The target was a protein from Rubinisphaera that contains a transcription factor zinc-finger domain. Its binding site was made mostly of strands and loops, where aromatic rings, prolines and glycines lay alongside a few charged side chains.

Target sequence: MNCTQCGGPLRLSTAHGPYLECDHCGSEFPLPDTPSGVDGLVPLGRPTEHHCPRCENGLELAVLDEAPIEHCGHCNGLLLEDQLFAVVVQERRWAYRGPEKVSPFDPAALESRFQCPSCERNMDRHPYNGPCNVVIDSCFGCGWIWLDAGELHRIEQAPGRRAAY

The starting design was a helical minibinder of 68 residues: MTKEEKRFEKFLKEEIKSWVEYYGDDLSLEEILELIMEHFPKPKQQKILKRVFYEMMANGELYEILLQ

Modelled complex:
């Protein structure tokens, strides 16, 4: 998404609440509405260098809980650096007040199915936050986490520790 | 140690804590380790998992969690 005043790139600013600010002219814009199905996500419409591991469409830059991440506009999957993923999950779990849910474990879900968008090696499928049985994709070589649509929310709902760092 | 191995170990330490926190009242630490290993079937990952788990047990981290 580009500045409507000068065409320059926009950046996220958090000084008095999140808004977009043009790097070139300083114009300020409200965040766009969050798309259905991914709470707290603001797509920015700027393509990244990566393709969606599921759909192979281009990924777009987005903001999730003030963290810069990549989003697939086709399937609503998310690509995050592992350190940002950890912060996002911790903060959402700390704030979560709804009912807790545990999914049944399915060992068949551990088969690798996606390649890392950076190095093209198979991503590892593994559970995250053991009691929730959500299986996610990681590239431990590059530090990427891939989440299919709905997986972040299932992690939020999982029982277990909800501690601040 | 490679960058990949460092990331995997960092991830495993957090997962081990989650599993021990959740099951520690119901299962022994050895039973918890066997449960975690079912979720990491690759032999190289199991080797690292066992090493990290026993290190955390020996340094008292897992027992500290059980006392909470």
């Amino acid at each position: 998404m580009n500045c409507t005043q000068c065409g320059g790139p926009l950046r996220l600013s958090t000084a008095h609440g999140p808004y977009l600010e043009c790097d070139h002219c300083g114009s300020e814009f409200p965040l766009p509405d969050t798309p259905s199905g991914v709470d707290g996500l603001v797509p920015l419409g700027r393509p990244t260098e990566h393709h969606c591991p599921r759909c192979e469409n281009g990924l777009e830059l987005a903001v999730l809980d003030e963290a810069p991440i990549e989003h697939c506009g086709h399937c609503n999957g998310l690509l995050l650096e592992d350190q940002l993923f950890a912060v996002v999950v911790q903060e959402r779990r700390w704030a979560y007040r709804g009912p807790e849910k545990v999914s049944p474990f399915d060992p068949a879900a551990l088969e690798s199915r996606f390649q890392c968008p950076s190095c093209e090696r198979n991503m590892d499928r593994h559970p995250y936050n053991g009691p929730c049985n959500v299986v996610i994709d990681s590239c431990f070589g590059c530090g990427w986490i891939w989440l299919d649509a709905g997986e972040l929310h299932r992690i939020e709902q999982a029982p277990g520790r909800r501690a601040a760092y | 140690m490679t960058k990949e191995e460092k990331r995997f170990e960092k991830f495993l330490k957090e997962e081990i804590k989650s599993w021990v926190e959740y099951y520690g009242d119901d299962l022994s630490l050895e039973e918890i380790l066997e449960l975690i290993m079912e979720h990491f079937p690759k032999p190289k990952q199991q080797k690292i998992l066992k090493r990290v788990f026993y290190e955390m047990m020996a340094n008292g981290e897992l027992y500290e969690i059980l006392l909470q």

All structures and binding effects described here were predicted by computation, and none was measured in the laboratory.

At the start, the binder's first helix ran from target F140 past Y128 to P131 and R161. The end of helix 2 and the following loop met target F105, L110, D124, H126 and P127. Each mutant was made from the running best and compared with it, and all mutations were in the binder.

## Mutant 1: F11M

F11, in helix 1, rested against the rings of target H126, Y128 and F140. With methionine there, the design ranked better and became the running best. M11 kept H126 and F140, and binder F40 gained contact with target P127. A flexible nonpolar chain may have fitted among these rings more easily than another rigid ring.

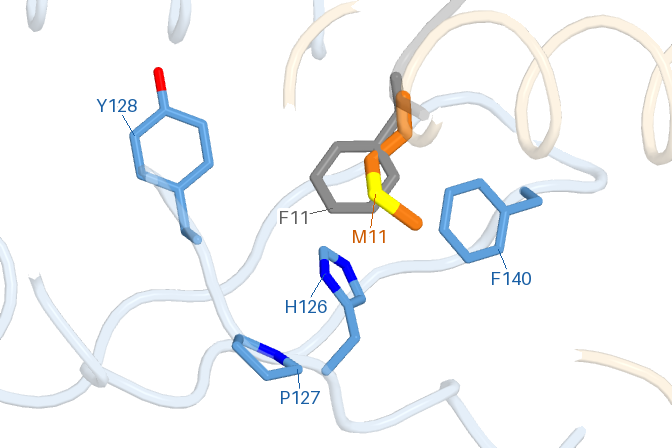
F11M beside target H126, P127, Y128 and F140, with the old side chain gray, the new one orange and target residues blue. These views use one predicted model apiece and draw its polar contacts as dashes; the text counts only contacts that most of the models share.

## Mutant 2: E15P and H39D

E15, in helix 1, touched target Y128 and N129 and hydrogen-bonded to the backbone of N129 and G130. H39, in helix 2, met target F105 and P127 and hydrogen-bonded to N133. The mutant ranked far worse and was dropped. It could not be placed reliably on the target. Proline may have disturbed the helix, and aspartate may have suited the nonpolar neighbors poorly, but their effects were not separated.

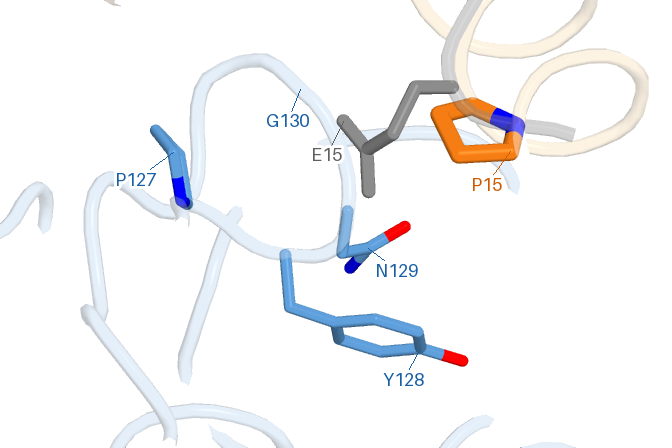
E15P laid onto the earlier pose, with target P127, Y128, N129 and G130.

## Mutant 3: E15K and F40H

These mutations reversed the charge of E15, which bonded to the target's N129 and G130 backbone, and made F40, a loop residue against target P127, more polar. They were predicted to destabilize the complex greatly and were not kept. No dependable binding arrangement emerged. Lysine cannot accept hydrogen bonds as glutamate does, and histidine is less hydrophobic than phenylalanine, so either could have been responsible.

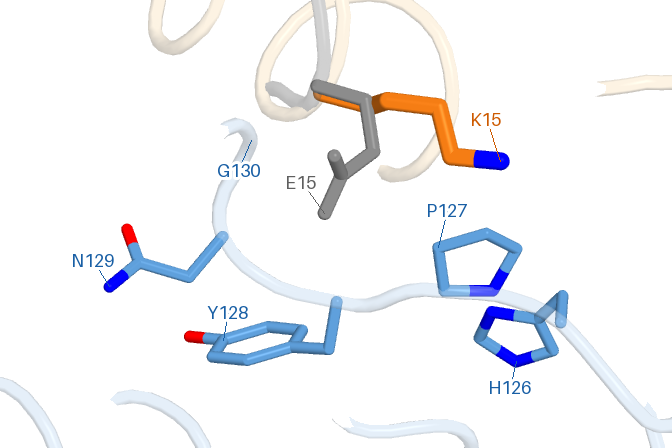
E15K superposed on the earlier pose, with target H126, P127, Y128, N129 and G130.

## Mutant 4: K3P and E4D

Near the start of helix 1, K3 only grazed target F140, while E4 lay against F140 and G141 and formed a salt bridge with R121. The mutant ranked lower and was set aside. P3 still grazed F140, but D4 kept only its F140 contact. Aspartate was probably too short to reach R121, though the proline may also have contributed.

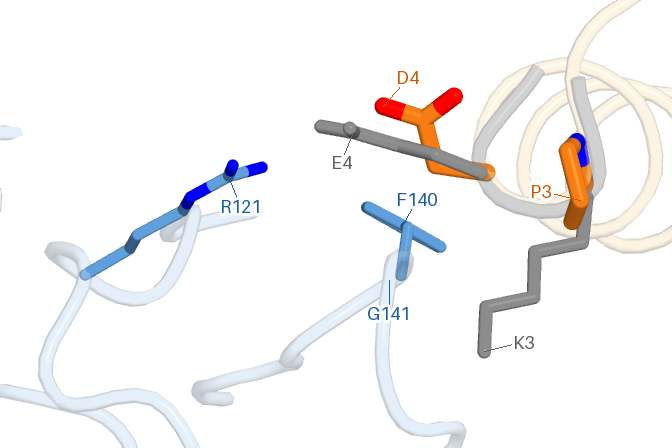
E4D and K3P near target R121, F140 and G141.

## Mutant 5: Y22F and Q45L

Y22, in helix 1, sat against target P131, P159 and G160, and Q45, in helix 3, brushed target D124. The modelled interface deteriorated sharply, so the running best stood. F22 kept both prolines but lost G160, L45 had no lasting contact, and binder K42 lost its salt bridge to D124. The cost could have come from removing the tyrosine hydroxyl, from putting a nonpolar group near an acid, or from both.

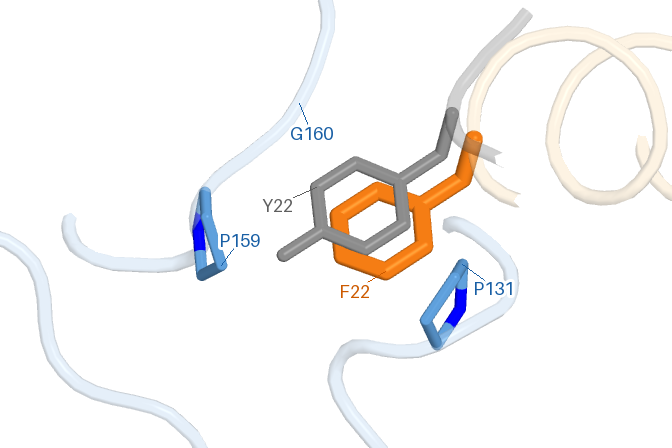
Y22F with target P131, P159 and G160.

## Mutant 6: R7I

R7, in helix 1, formed a salt bridge with target D82, hydrogen-bonded to the backbone of F140 and G141, and touched F140 and G143. The isoleucine mutant ranked far lower and was discarded. Its position on the target was uncertain. A short nonpolar side chain can neither pair with an acid nor donate hydrogen bonds, which likely accounted for at least part of the loss.

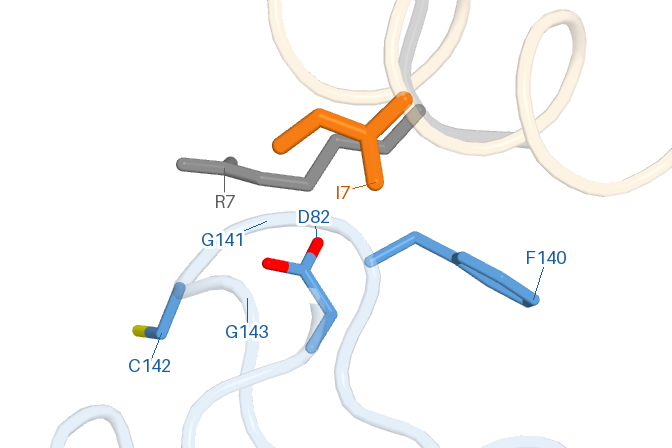
R7I with target D82, F140, G141, C142 and G143.

## Mutant 7: E21S

E21, late in helix 1, lay alongside target R161. Serine there was expected to hurt and was not adopted. S21 hardly reached R161. Binder W19 and Y23 gained contact with target P131, while binder Y22 lost target G160. An acidic side chain probably suited the nearby arginine better than a small neutral one.

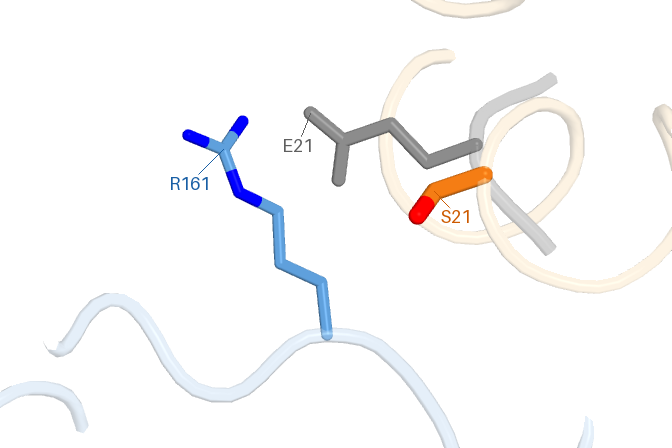
E21S beside target R161.

## Mutant 8: H39A and K42W

H39 contacted target F105, P127 and N133, and K42, in the loop after helix 2, formed a salt bridge with target D124. This pair ranked far worse and was left behind. The model gave no trustworthy placement. Losing the histidine ring and exchanging a charge partner for a bulky aromatic were both plausible causes.

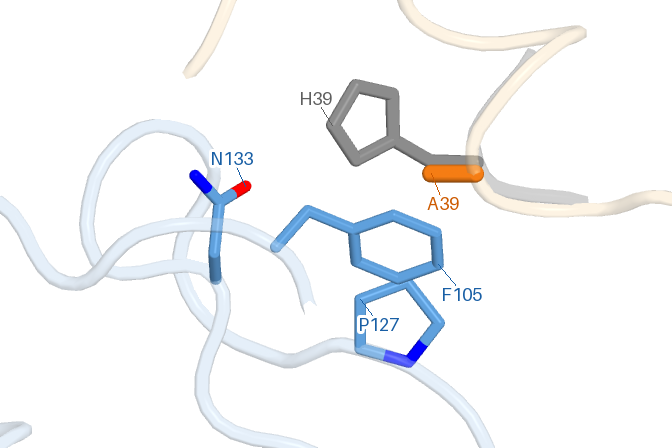
H39A with target F105, P127 and N133.

## Mutant 9: Y22F and P41E

Y22 covered target P131, P159 and G160, while the binder's loop residue P41 leaned on target L110. The mutations were expected to hurt badly, and neither was retained. No reliable complex was obtained. Glutamate may have loosened the loop and put charge against a leucine. Y22F had now appeared in two poor mutants, which cast suspicion on it without isolating it.

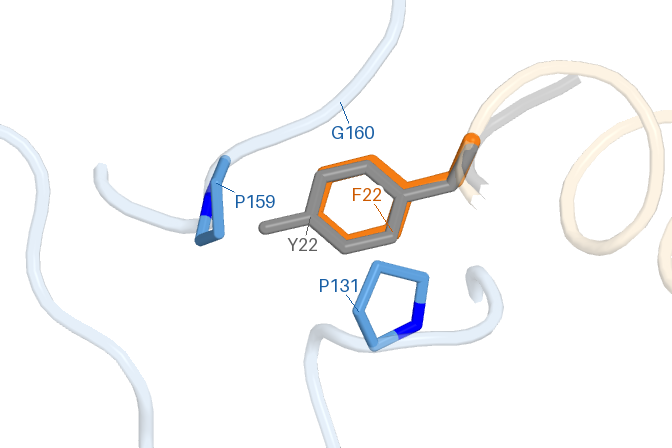
Y22F laid onto the earlier pose, with target P131, P159 and G160.

## Mutant 10: F8M and S18W

In helix 1, F8 touched target F140, and the small S18 only skimmed target N129 and G130. The modelled interface improved, and both mutations entered the running best. M8 still met F140, while W18 hydrogen-bonded to N129 and lay against N129 and R161. Binder W19 gained target P131, binder K42 bonded to the target's R125 backbone, and binder E15 stopped packing against N129. Tryptophan plausibly filled space that serine had left open, although its share could not be separated from that of M8.

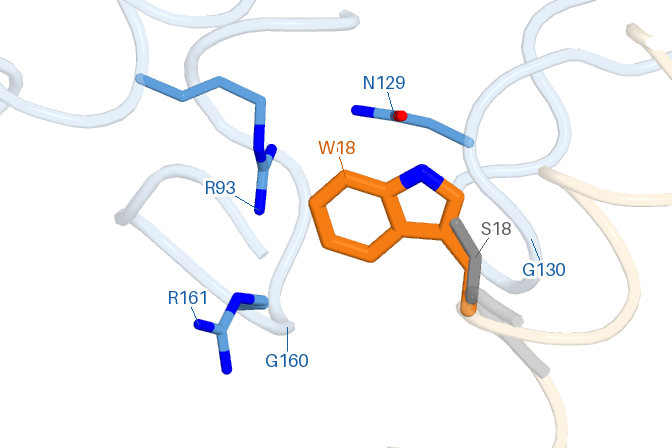
S18W with target R93, N129, G130, G160 and R161.

## Mutant 11: Q45H and M57K

Both positions lay in helix 3, where Q45 now hydrogen-bonded to target D124 and M57 had no consistent target contact. The mutant ranked higher and was carried forward. H45 kept the bond, and K57 stayed clear of the interface. Binder K44 gained a salt bridge to D124, and binder W18 reached target G130. Better polar pairing around D124 may have helped, but neither mutation could be credited alone.

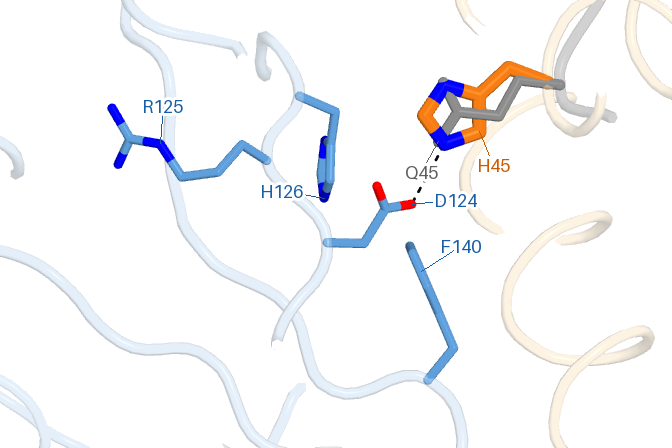
Q45H with target D124, R125, H126 and F140.

## Mutant 12: K13R and E21D

K13, in helix 1, had no regular partner on the target, whereas E21 now formed a salt bridge with target R161. The ranking hardly moved, and the running best was unchanged. R13 remained out of contact. D21 preserved the bridge and added a hydrogen bond to target Y165, while binder W18 traded its contact with target G130 for a hydrogen bond to N129. The shorter acid seemed sufficient for R161.

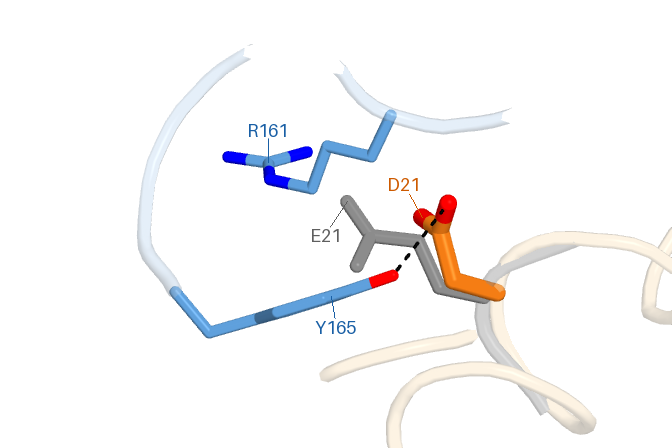
E21D with target R161 and Y165.

## Mutant 13: E15I and E38S

E15 touched target Y128 and bonded to the N129 and G130 backbone, and E38, in helix 2, made glancing contact with target F105. The pair was predicted to destabilize the complex and was rejected. I15 kept Y128 without the hydrogen bonds, and S38 still brushed F105. Binder E4, W18 and W19 lost their links to target R121, G130 and P131, respectively. As with proline and lysine at position 15, the missing carboxylate was a likely cause.

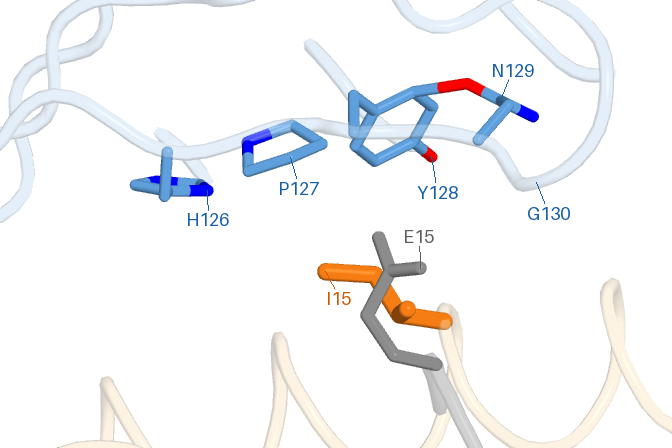
E15I with target H126, P127, Y128, N129 and G130.

## Mutant 14: E21D and E38Q

E21 was paired with target R161, and E38 lay at the edge of target F105. This mutant ranked about level with the running best and did not replace it. D21 and Q38 kept those contacts. Binder Q68 bonded to R161, and binder W18 gained target R93 and a hydrogen bond to N129. These gains may have been offset as binder W18 left target G130, W19 left P131, and H39 lost its bond to N133.

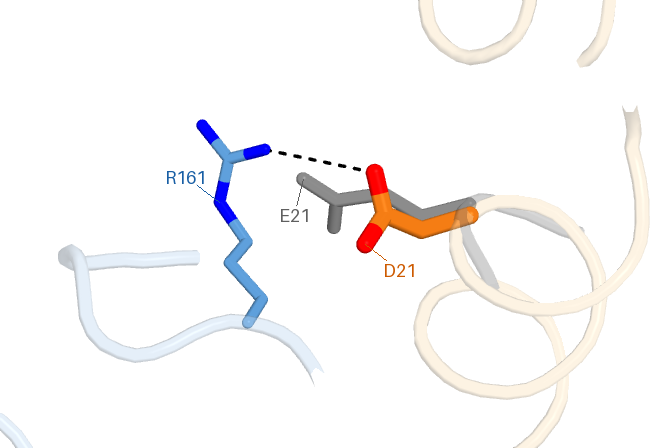
E21D beside target R161.

## Mutant 15: W18F and W19Y

These neighboring tryptophans in helix 1 covered a target loop, W18 at Y128, N129 and G130, and W19 at G130 and P131. With smaller rings, the design ranked far lower and went no further. No convincing docked structure was found. The reduced aromatic surface may have covered the loop too poorly.

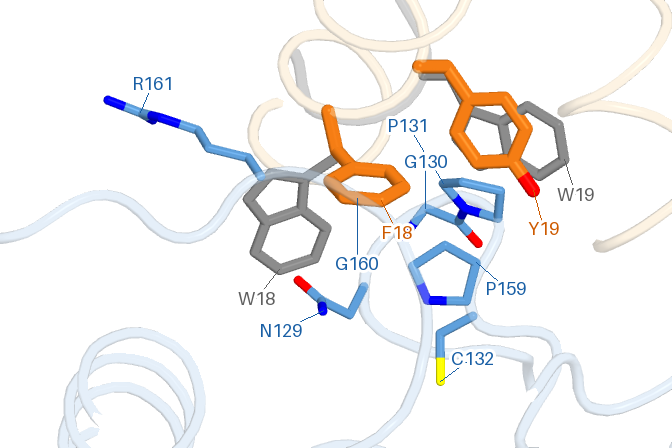
W18F and W19Y laid onto the earlier pose, with target N129, G130, P131, C132, P159, G160 and R161.

## Mutant 16: W19Y

Here only W19, which rested on target G130 and P131, was changed. The modelled interface deteriorated greatly, and tryptophan was retained. Y19 made no persistent contact and the binder shifted, with its E4, W18 and Y22 losing their links to target R121, G130 and G160, respectively. The larger ring appeared to help seat the whole helix. Since W19Y alone caused a large loss, the effect of W18F remained unknown.

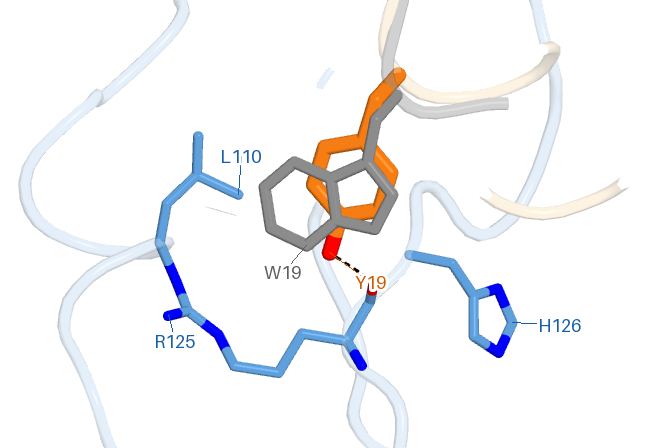
W19Y with the old binder laid onto the new pose, near target L110, R125 and H126.

## Mutant 17: K6R

K6, in helix 1, did not steadily engage the target. Arginine was expected to make little difference and was not taken up. R6 found no partner either, as might be expected of a charge-preserving swap outside the interface.

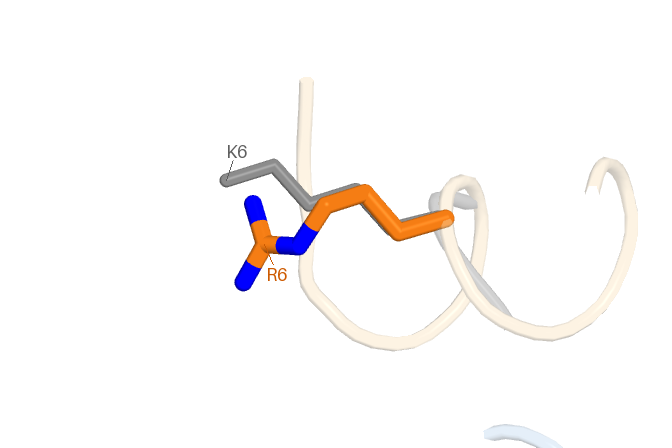
K6R, with no target residue close enough to be drawn.

## Mutant 18: M8A and K44R

M8 lay against target F140, and K44, in helix 3, formed a salt bridge with target D124. The mutant ranked about the same, leaving the running best in place. A8 still touched F140, and R44 kept the bridge. Position 8 apparently needed little bulk, and either positive side chain seemed to serve at 44.

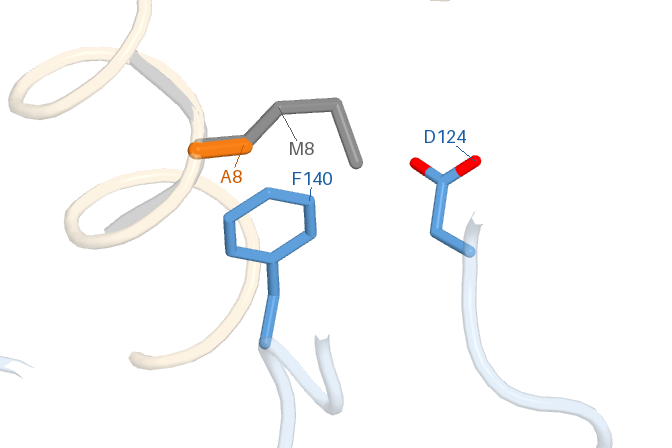
M8A with target D124 and F140.

## Mutant 19: R7P

R7 still paired with target D82, bonded to the F140 and G141 backbone, and touched F140 and G143. The proline mutant ranked worse and was not kept. P7 retained only contact with F140, and binder W18 lost target G130. Removing arginine's polar bonds was again the likely cost, but the contacts did not explain why the drop was smaller than with isoleucine in an earlier design.

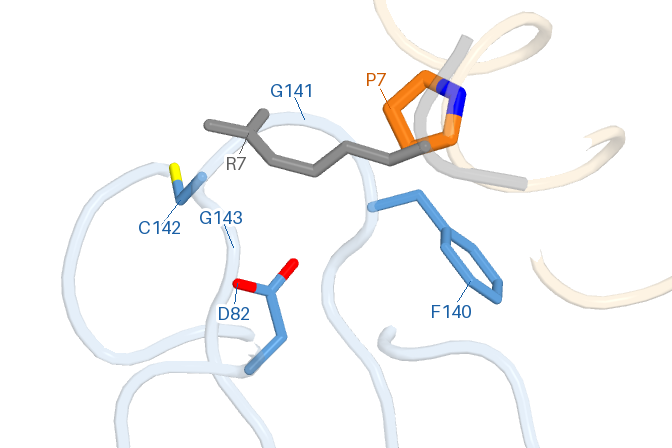
R7P with target D82, F140, G141, C142 and G143.

## The final design

The overall best was mutant 11, which carried F8M, F11M, S18W, Q45H and M57K. It ranked far better than the start, and its interface was predicted with confidence.

Final sequence: MTKEEKRMEKMLKEEIKWWVEYYGDDLSLEEILELIMEHFPKPKHQKILKRVFYEMKANGELYEILLQ

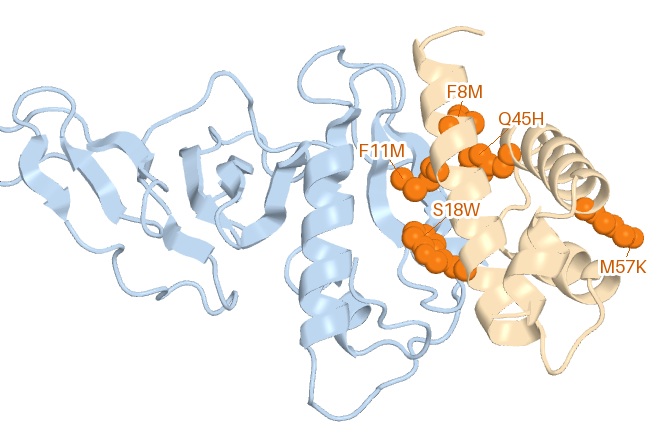
The final complex, with the target pale blue, the binder pale orange and side chains that differ from the start as orange spheres.

## What the target wanted from a binder

Along helix 1, the predictions favored polar side chains that reached specific target partners: glutamate at 4 for R121, arginine at 7 for D82 and the F140 and G141 backbone, glutamate at 15 for the N129 and G130 backbone, and either acid at 21 for R161. They preferred methionine to phenylalanine at 11, among the target's rings, and favored large aromatics at 18, 19 and 22 over its glycine- and proline-bearing loops. Single mutations supported the choices at 7, 11, 19 and 21, while the rest relied on paired changes.

Further along the binder, the favored designs kept H39, F40 and P41 against target F105, N133, H126, P127 and L110. They also surrounded target D124 with positive charges at 42 and 44 and a hydrogen-bonding side chain at 45. Binder positions 6, 8 and 13 appeared tolerant of the changes tried.

The predictions argued against replacing binder R7, shrinking W19 even to tyrosine, or removing the acid at 21. With less certainty, they disfavored shortening E4, replacing E15, removing the hydroxyl of Y22, placing leucine at 45, or making the tested changes at 39 through 42. Extra contacts alone did not ensure a higher rank.